Client: A phenylalanine sits among leucines, valines and a few charged residues at this site on the MftR C-terminal domain-containing protein from Actinorhabdospora filicis.

The target is: MRELAIEDLRLLIGQRIGLEFVIPVALERLRDDPLSAGDLYPGDLLTAVLRVLATFWKAQPALACQLREILADVTDRPTEIADAIEAFSTGR

My 83-residue starting minibinder is: SSARKLEARLLRLFIILLFIIFENNGASVKDLEKVKGQFRKLVDEEYKAIEDEEEAEEEKEELFSDQDIIFDKRLEKFKRKNQ

In silico complex, binder last:
């Protein structure tokens, strides 16, 4: 079985398809390398995950906790990532 | 054609999506149907960009047919595994 590409996860998450199944997979990849890149830029997967609507995170508090743990180790925050973190943190 | 290339990309992405869900021990038949519906909305939006409306509709119908075949095969395997 071919390994899932970061770009595949980014596309599915950006289109909000199967989030309850895809997000856990994405978080595993982000735990290994938070700045994992699909086709756009370093951290584009993390950005897509952070921009998932607050209603998902409210329904999935364990996953939100995992994301916050990942963010604790992210010290380099380019503008796209910083904006996405703010959106996630404010519940947007 | 651009419609044919789009069909190939979307079919590949659909297969990947099913792999993710099929490998999840907690997924249900209801979850599989929901995800199929979510993906169909994506397909509808992608084909709106195709200029030739008749070609777009024809290729879209072929994609849906292929997706139904793949989905039904995976669903039957899923049901047998969970019996």
């Amino acid at each position: 079985m071919r390994e899932l590409a970061i770009e595949d996860l980014r596309l599915l998450i950006g289109q909000r398809i199967g989030l309850e199944f895809v997000i856990p997979v994405a978080l595993e990849r982000l735990r290994d390398d938070p700045l994992s890149a699909g086709d756009l830029y370093p951290g584009d997967l993390l950005t897509a995950v952070l921009r998932v609507l607050a209603t998902f995170w409210k329904a999935q508090p364990a996953l939100a906790c995992q994301l916050r743990e990942i963010l604790a180790d992210v010290t380099d925050r380019p503008t796209e990532i910083a904006d996405a973190i703010e959106a996630f943190s404010t519940g947007r | 054609s651009s419609a044919r290339k789009l069909e190939a990309r979307l079919l590949r992405l659909f297969i990947i999506l099913l792999f993710i869900i099929f490998e999840n021990n907690g997924a249900s038949v209801k979850d599989l149907e929901k995800v199929k519906g979510q993906f169909r909305k994506l397909v509808d939006e992608e084909y709106k960009a195709i200029e030739d409306e008749e070609e777009a509709e024809e290729e879209k119908e072929e994609l849906f047919s292929d997706q139904d075949i793949i989905f039904d095969k995976r669903l039957e395997k899923f049901k047998r595994k969970n019996q």

Consultant: That phenylalanine is target F21, and the binder meets the site mainly with its first two helices. All structures and outcomes here are computed, so real binding may differ.

Client: What about A27G with V35M? Binder A27, in a loop, rests on target F21, while V35 in helix 2 grazes target I17 and G18.

Consultant: The design ranks far lower, with no reliable placement on the target. Glycine may loosen the loop, or methionine may crowd the interface.

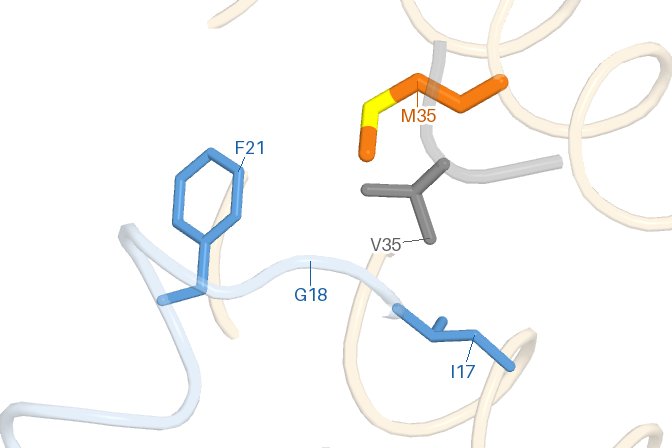
V35M beside target I17, G18 and F21, with the old side chain gray, the new orange and the target blue. Throughout, dashed lines are the polar contacts of just the one model drawn; the discussion ignores those that don't recur across predictions.

Client: And N24D, A27M and Q38L? The two loop residues touch target F21; Q38 in helix 2 meets target I17 and hydrogen-bonds to the G18 backbone.

Consultant: Predicted binding is sharply reduced, and the pose is uncertain. Leucine cannot make that hydrogen bond, though either loop mutation could also be responsible.

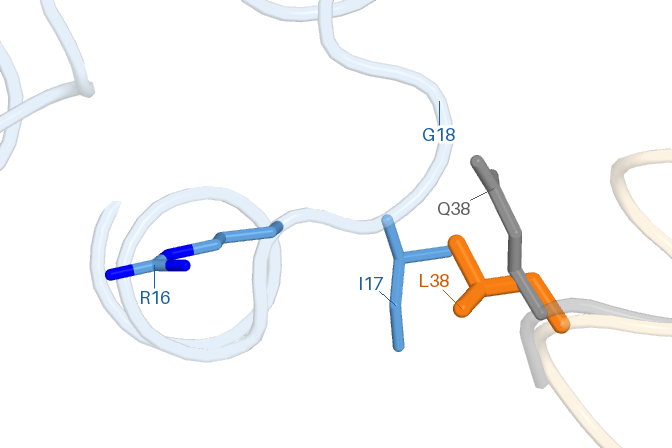
Q38L laid onto the earlier pose, near target R16, I17 and G18.

Client: Binder I21 in helix 1 also lies against target F21. What does I21V do?

Consultant: It ranks higher and becomes the working design. Valine keeps the contact, and binder F39 now reaches target L12. One less carbon may let the helices settle more comfortably.

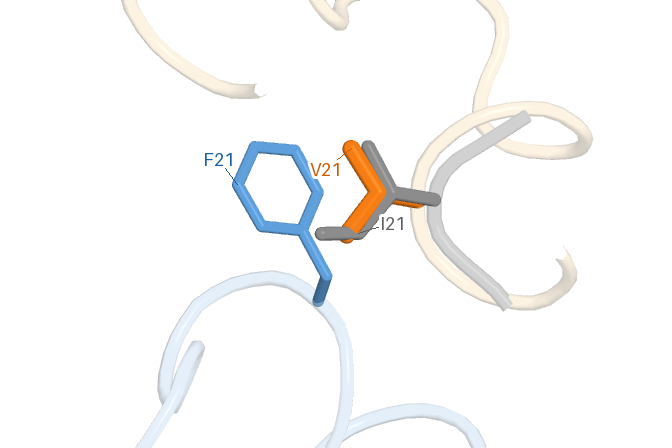
I21V beside target F21.

Client: What of R12K and L17M in helix 1? R12 forms a salt bridge with target D8, and L17 touches target L12 and I17.

Consultant: The predicted effect is strongly negative. Lysine keeps the bridge, methionine adds target G18 and V22, and binder F39 moves from target L12 to I17. The contacts don't explain the drop.

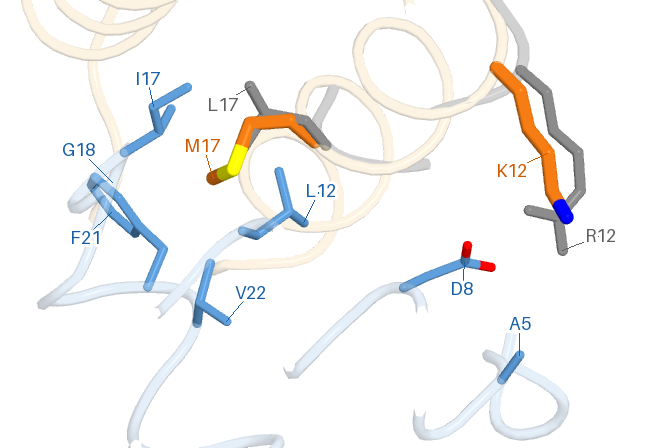
L17M and R12K with target A5, D8, L12, I17, G18, F21 and V22.

Client: And L13R with I20L, on the same helix? L13 covers target D8, L11 and L12; I20 covers target L4, F21 and V22.

Consultant: That design ranks much lower. Arginine retains only target L11, and leucine slides over to V22 and V25. Both hydrophobic patches probably fit less well in this pose.

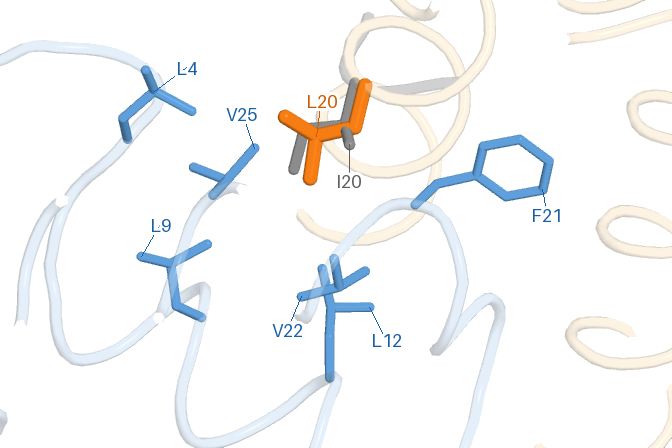
I20L among target L4, L9, L12, F21, V22 and V25.

Client: In helix 2, K34 pairs with target E20 and F39 touches target L12. How do K34A and F39Y fare?

Consultant: Predicted binding is greatly reduced. Alanine loses the salt bridge, and tyrosine only brushes target I17. The missing charge or a hydroxyl in nonpolar surroundings could account for it.

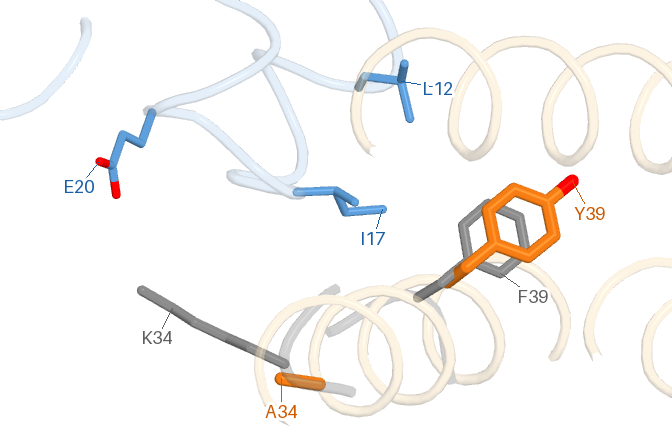
F39Y and K34A with target L12, I17 and E20.

Client: Suppose R12K, L13D and I20L come together, replacing the bridge to target D8 and the side chains over target L12 and F21?

Consultant: Predicted binding is about unchanged, so the working design stays. The pose shifts: lysine has no steady partner, aspartate pairs with target R2, and leucine meets target R2, E3 and L4. The new arrangement may offset the losses, so this says little about tolerance in the original pose.

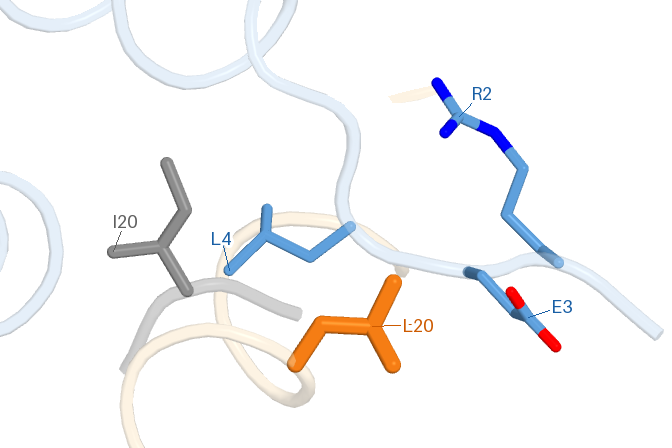
I20L near target R2, E3 and L4, with the old binder laid onto the new pose.

Client: What about L10Q, N24S and E46Q? Only N24 has a steady contact, with target F21.

Consultant: Predicted binding is improved, and all three carry forward. Q10 in helix 1 hydrogen-bonds to target Q15, Q46 in helix 2 grazes it, and S24 stays on target F21. Pairing the glutamine amides may help, but no mutation is tested alone.

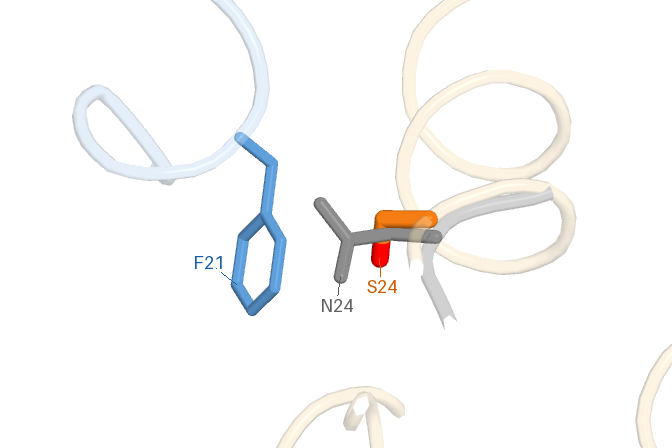
N24S beside target F21.

Client: And F19K with L32F? F19 in helix 1 only skims target R2, and L32 in helix 2 has no steady target contact.

Consultant: This ranks higher, so both join the working design. K19 skims target M1 and R2, F32 has no steady partner, and binder K34 regains its bridge to target E20. Any benefit may be indirect.

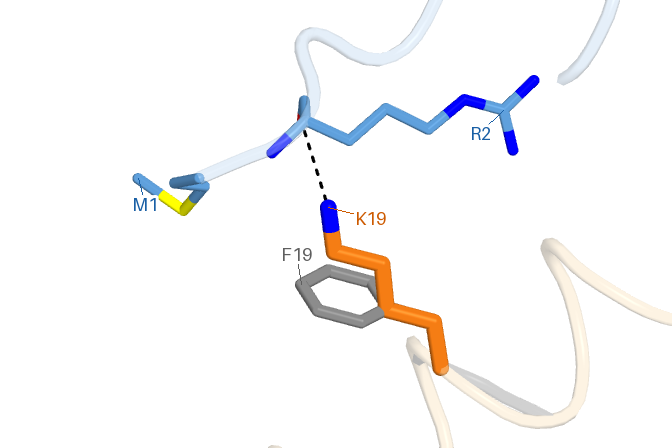
F19K near target M1 and R2.

Client: How about A27L and L42I? A27 now barely reaches target F21, while L42 in helix 2 lies on target Q15 and I17.

Consultant: The predicted effect is very negative, and no dependable pose emerges. Leucine may overfill the loop, or isoleucine's branch near the backbone may fit poorly at binder position 42.

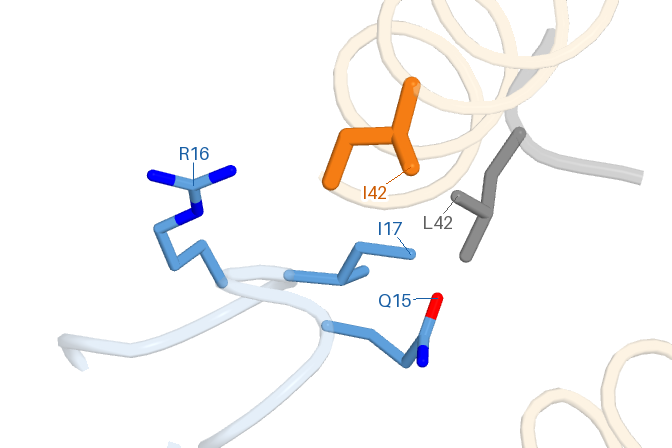
L42I with target Q15, R16 and I17.

Client: What happens with R12A and L13N, where R12 bridges to target D8 and L13 covers target D8, L11 and L12?

Consultant: The design falls far lower in rank. Alanine has no steady contact, asparagine just brushes target L12 and Q15, and binder Q10 loses its hydrogen bond. Giving up charge pairing and nonpolar cover together is the likely cost.

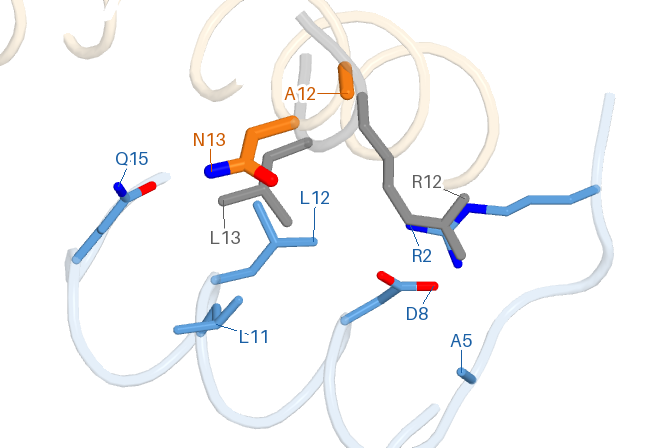
L13N and R12A with target R2, A5, D8, L11, L12 and Q15.

Client: And L13D, I16Q and I20S? Those helix 1 residues together cover target L4, D8, L11, L12, F21 and V22.

Consultant: Predicted binding is heavily reduced, without a trustworthy pose. Three polar side chains presumably cannot replace a hydrophobic stripe that shields these target residues from water.

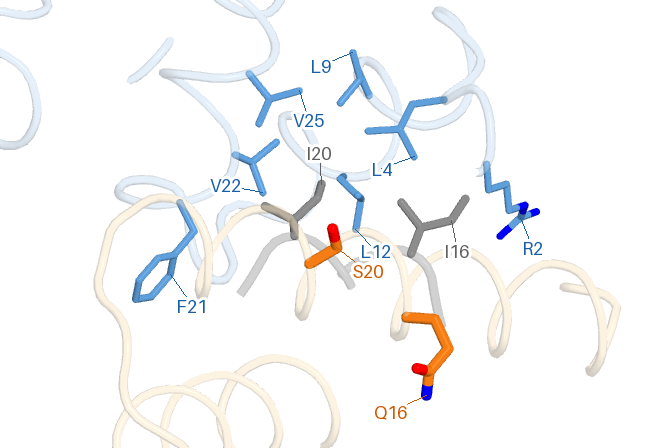
I20S and I16Q laid onto the earlier pose, near target R2, L4, L9, L12, F21, V22 and V25.

Client: What about I16A with L17G? I16 contacts target L4, D8 and L12; L17 lightly touches target L12, I17 and V22.

Consultant: It ranks far lower. Alanine keeps only target D8, and glycine barely meets L12. The smaller residues probably leave a gap, and glycine may also destabilize the helix.

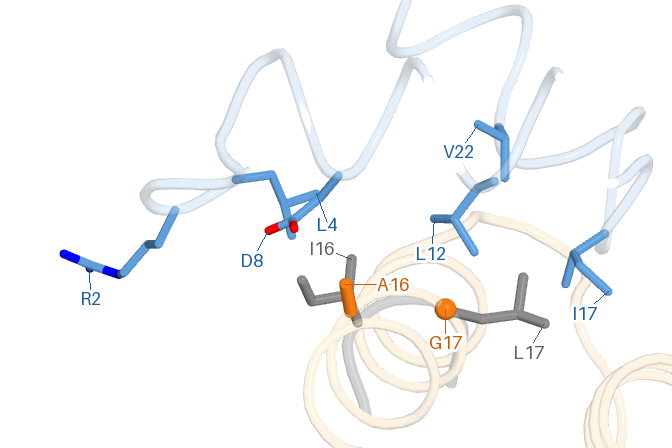
I16A and L17G with target R2, L4, D8, L12, I17 and V22.

Client: Binder I20 spans target L4, F21 and V22, and binder V21 touches that same ring. What do I20V and V21F do?

Consultant: Their predicted effect is strongly negative. Both new residues touch target F21, but position 20 loses target L4 and V22. Valine may be too short there, or phenylalanine too bulky next door.

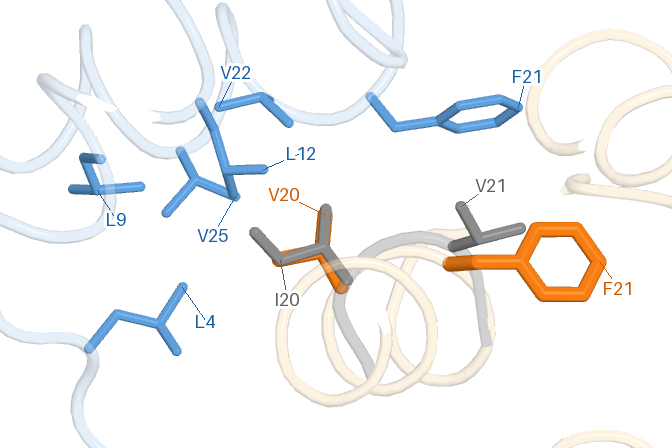
I20V and V21F with target L4, L9, L12, F21, V22 and V25.

Client: And F39I alone? Binder F39 currently rests on target I17.

Consultant: Predicted binding is much reduced. Isoleucine hardly reaches target I17, and binder L42 loses it too, although binder F14 and L17 move in. Since tyrosine also appears in a much lower-ranked design, this spot may need a ring that is wholly nonpolar.

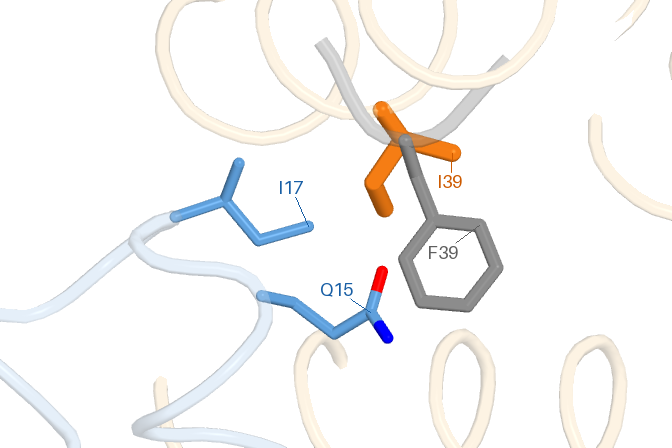
F39I near target Q15 and I17.

Client: What about N25P, at a loop position with no steady target contact?

Consultant: Predicted binding is essentially unchanged, and the working design keeps N25. Proline makes no steady contact either; the loop seems to accommodate its rigidity.

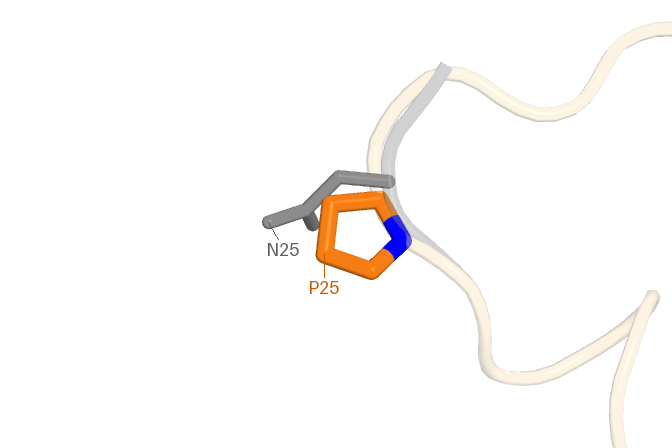
N25P, with no target residue close enough to draw.

Client: And E7K in helix 1 with D66E in helix 3? Neither old residue steadily touches the target.

Consultant: The design ranks higher, and both are kept. The new residues have no steady contacts to explain this. Overall charge or helix stability might contribute.

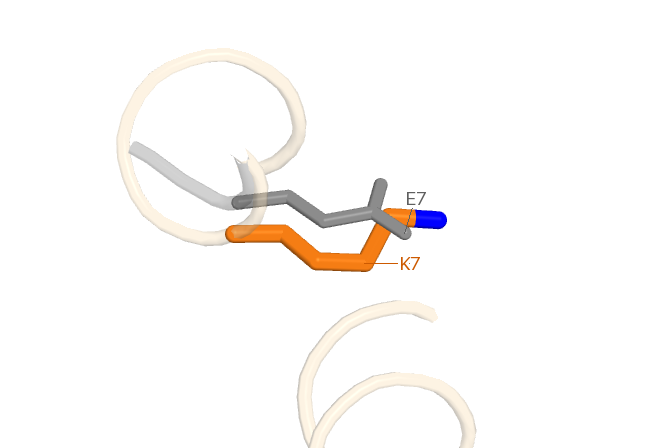
E7K, with no target residue close enough to draw.

Client: Binder D31 in helix 2 touches target F21 and sits near the like-charged E20, while binder V35 meets target I17. How do D31L and V35W fare?

Consultant: The predicted effect is markedly negative. Leucine keeps target F21 without the repulsion, and tryptophan reaches target I17, G18 and F21. However, binder I20 loses target V22 and binder L42 loses target I17, so the added bulk may pry neighbors away.

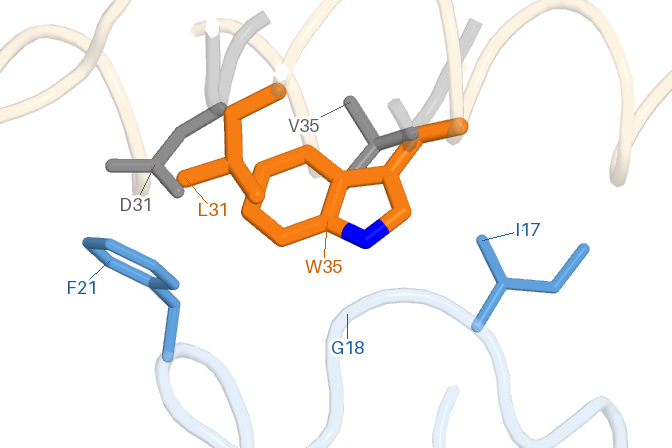
V35W and D31L with target I17, G18 and F21.

Client: What about L13V, at the position covering target D8, L11 and L12?

Consultant: It ranks lower. Valine keeps both target leucines but loses D8, suggesting that leucine's longer reach suits this pose.

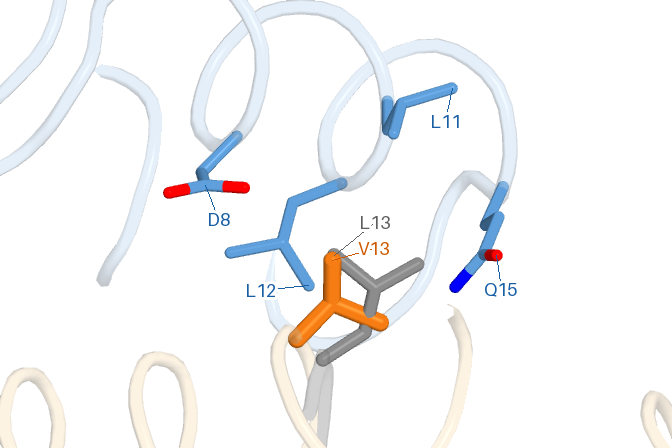
L13V with target D8, L11, L12 and Q15.

Client: Which design is best overall?

Consultant: The one carrying E7K, L10Q, F19K, I21V, N24S, L32F, E46Q and D66E. It ranks far higher than the start, with a confidently predicted interface.

Its sequence is: SSARKLKARQLRLFIILLKIVFESNGASVKDFEKVKGQFRKLVDEQYKAIEDEEEAEEEKEELFSEQDIIFDKRLEKFKRKNQ

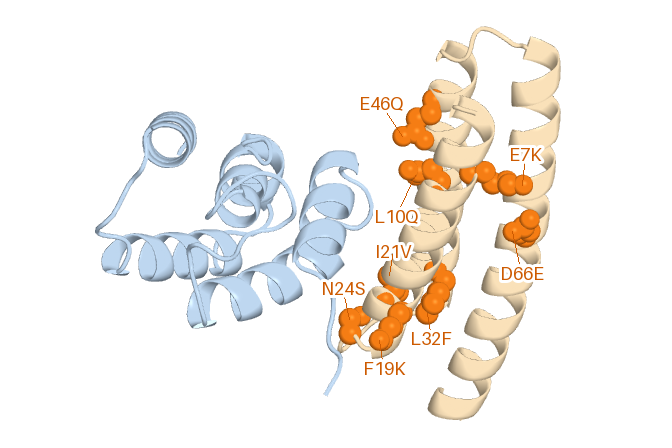
The final complex, with the target pale blue, the binder pale orange and mutated side chains as orange spheres.

Client: So what does this target want from a binder?

Consultant: The predictions favor a hydrophobic stripe on helix 1, with binder L13, I16 and I20 covering target L4, L11, L12, F21 and V22. Small residues, binder V21 and S24, suit the target's F21 ring. On helix 2, binder V35, Q38, F39 and L42 gather around target I17, with phenylalanine preferred at 39. At the edges, binder R12 pairs with target D8, and binder Q10 with target Q15.

They disfavor shortening the stripe or making it polar in this pose, replacing binder A27, and enlarging binder V35, though much of that evidence comes from combined mutations. Extra contacts alone do not ensure better predicted binding, especially when they displace neighbors that already fit.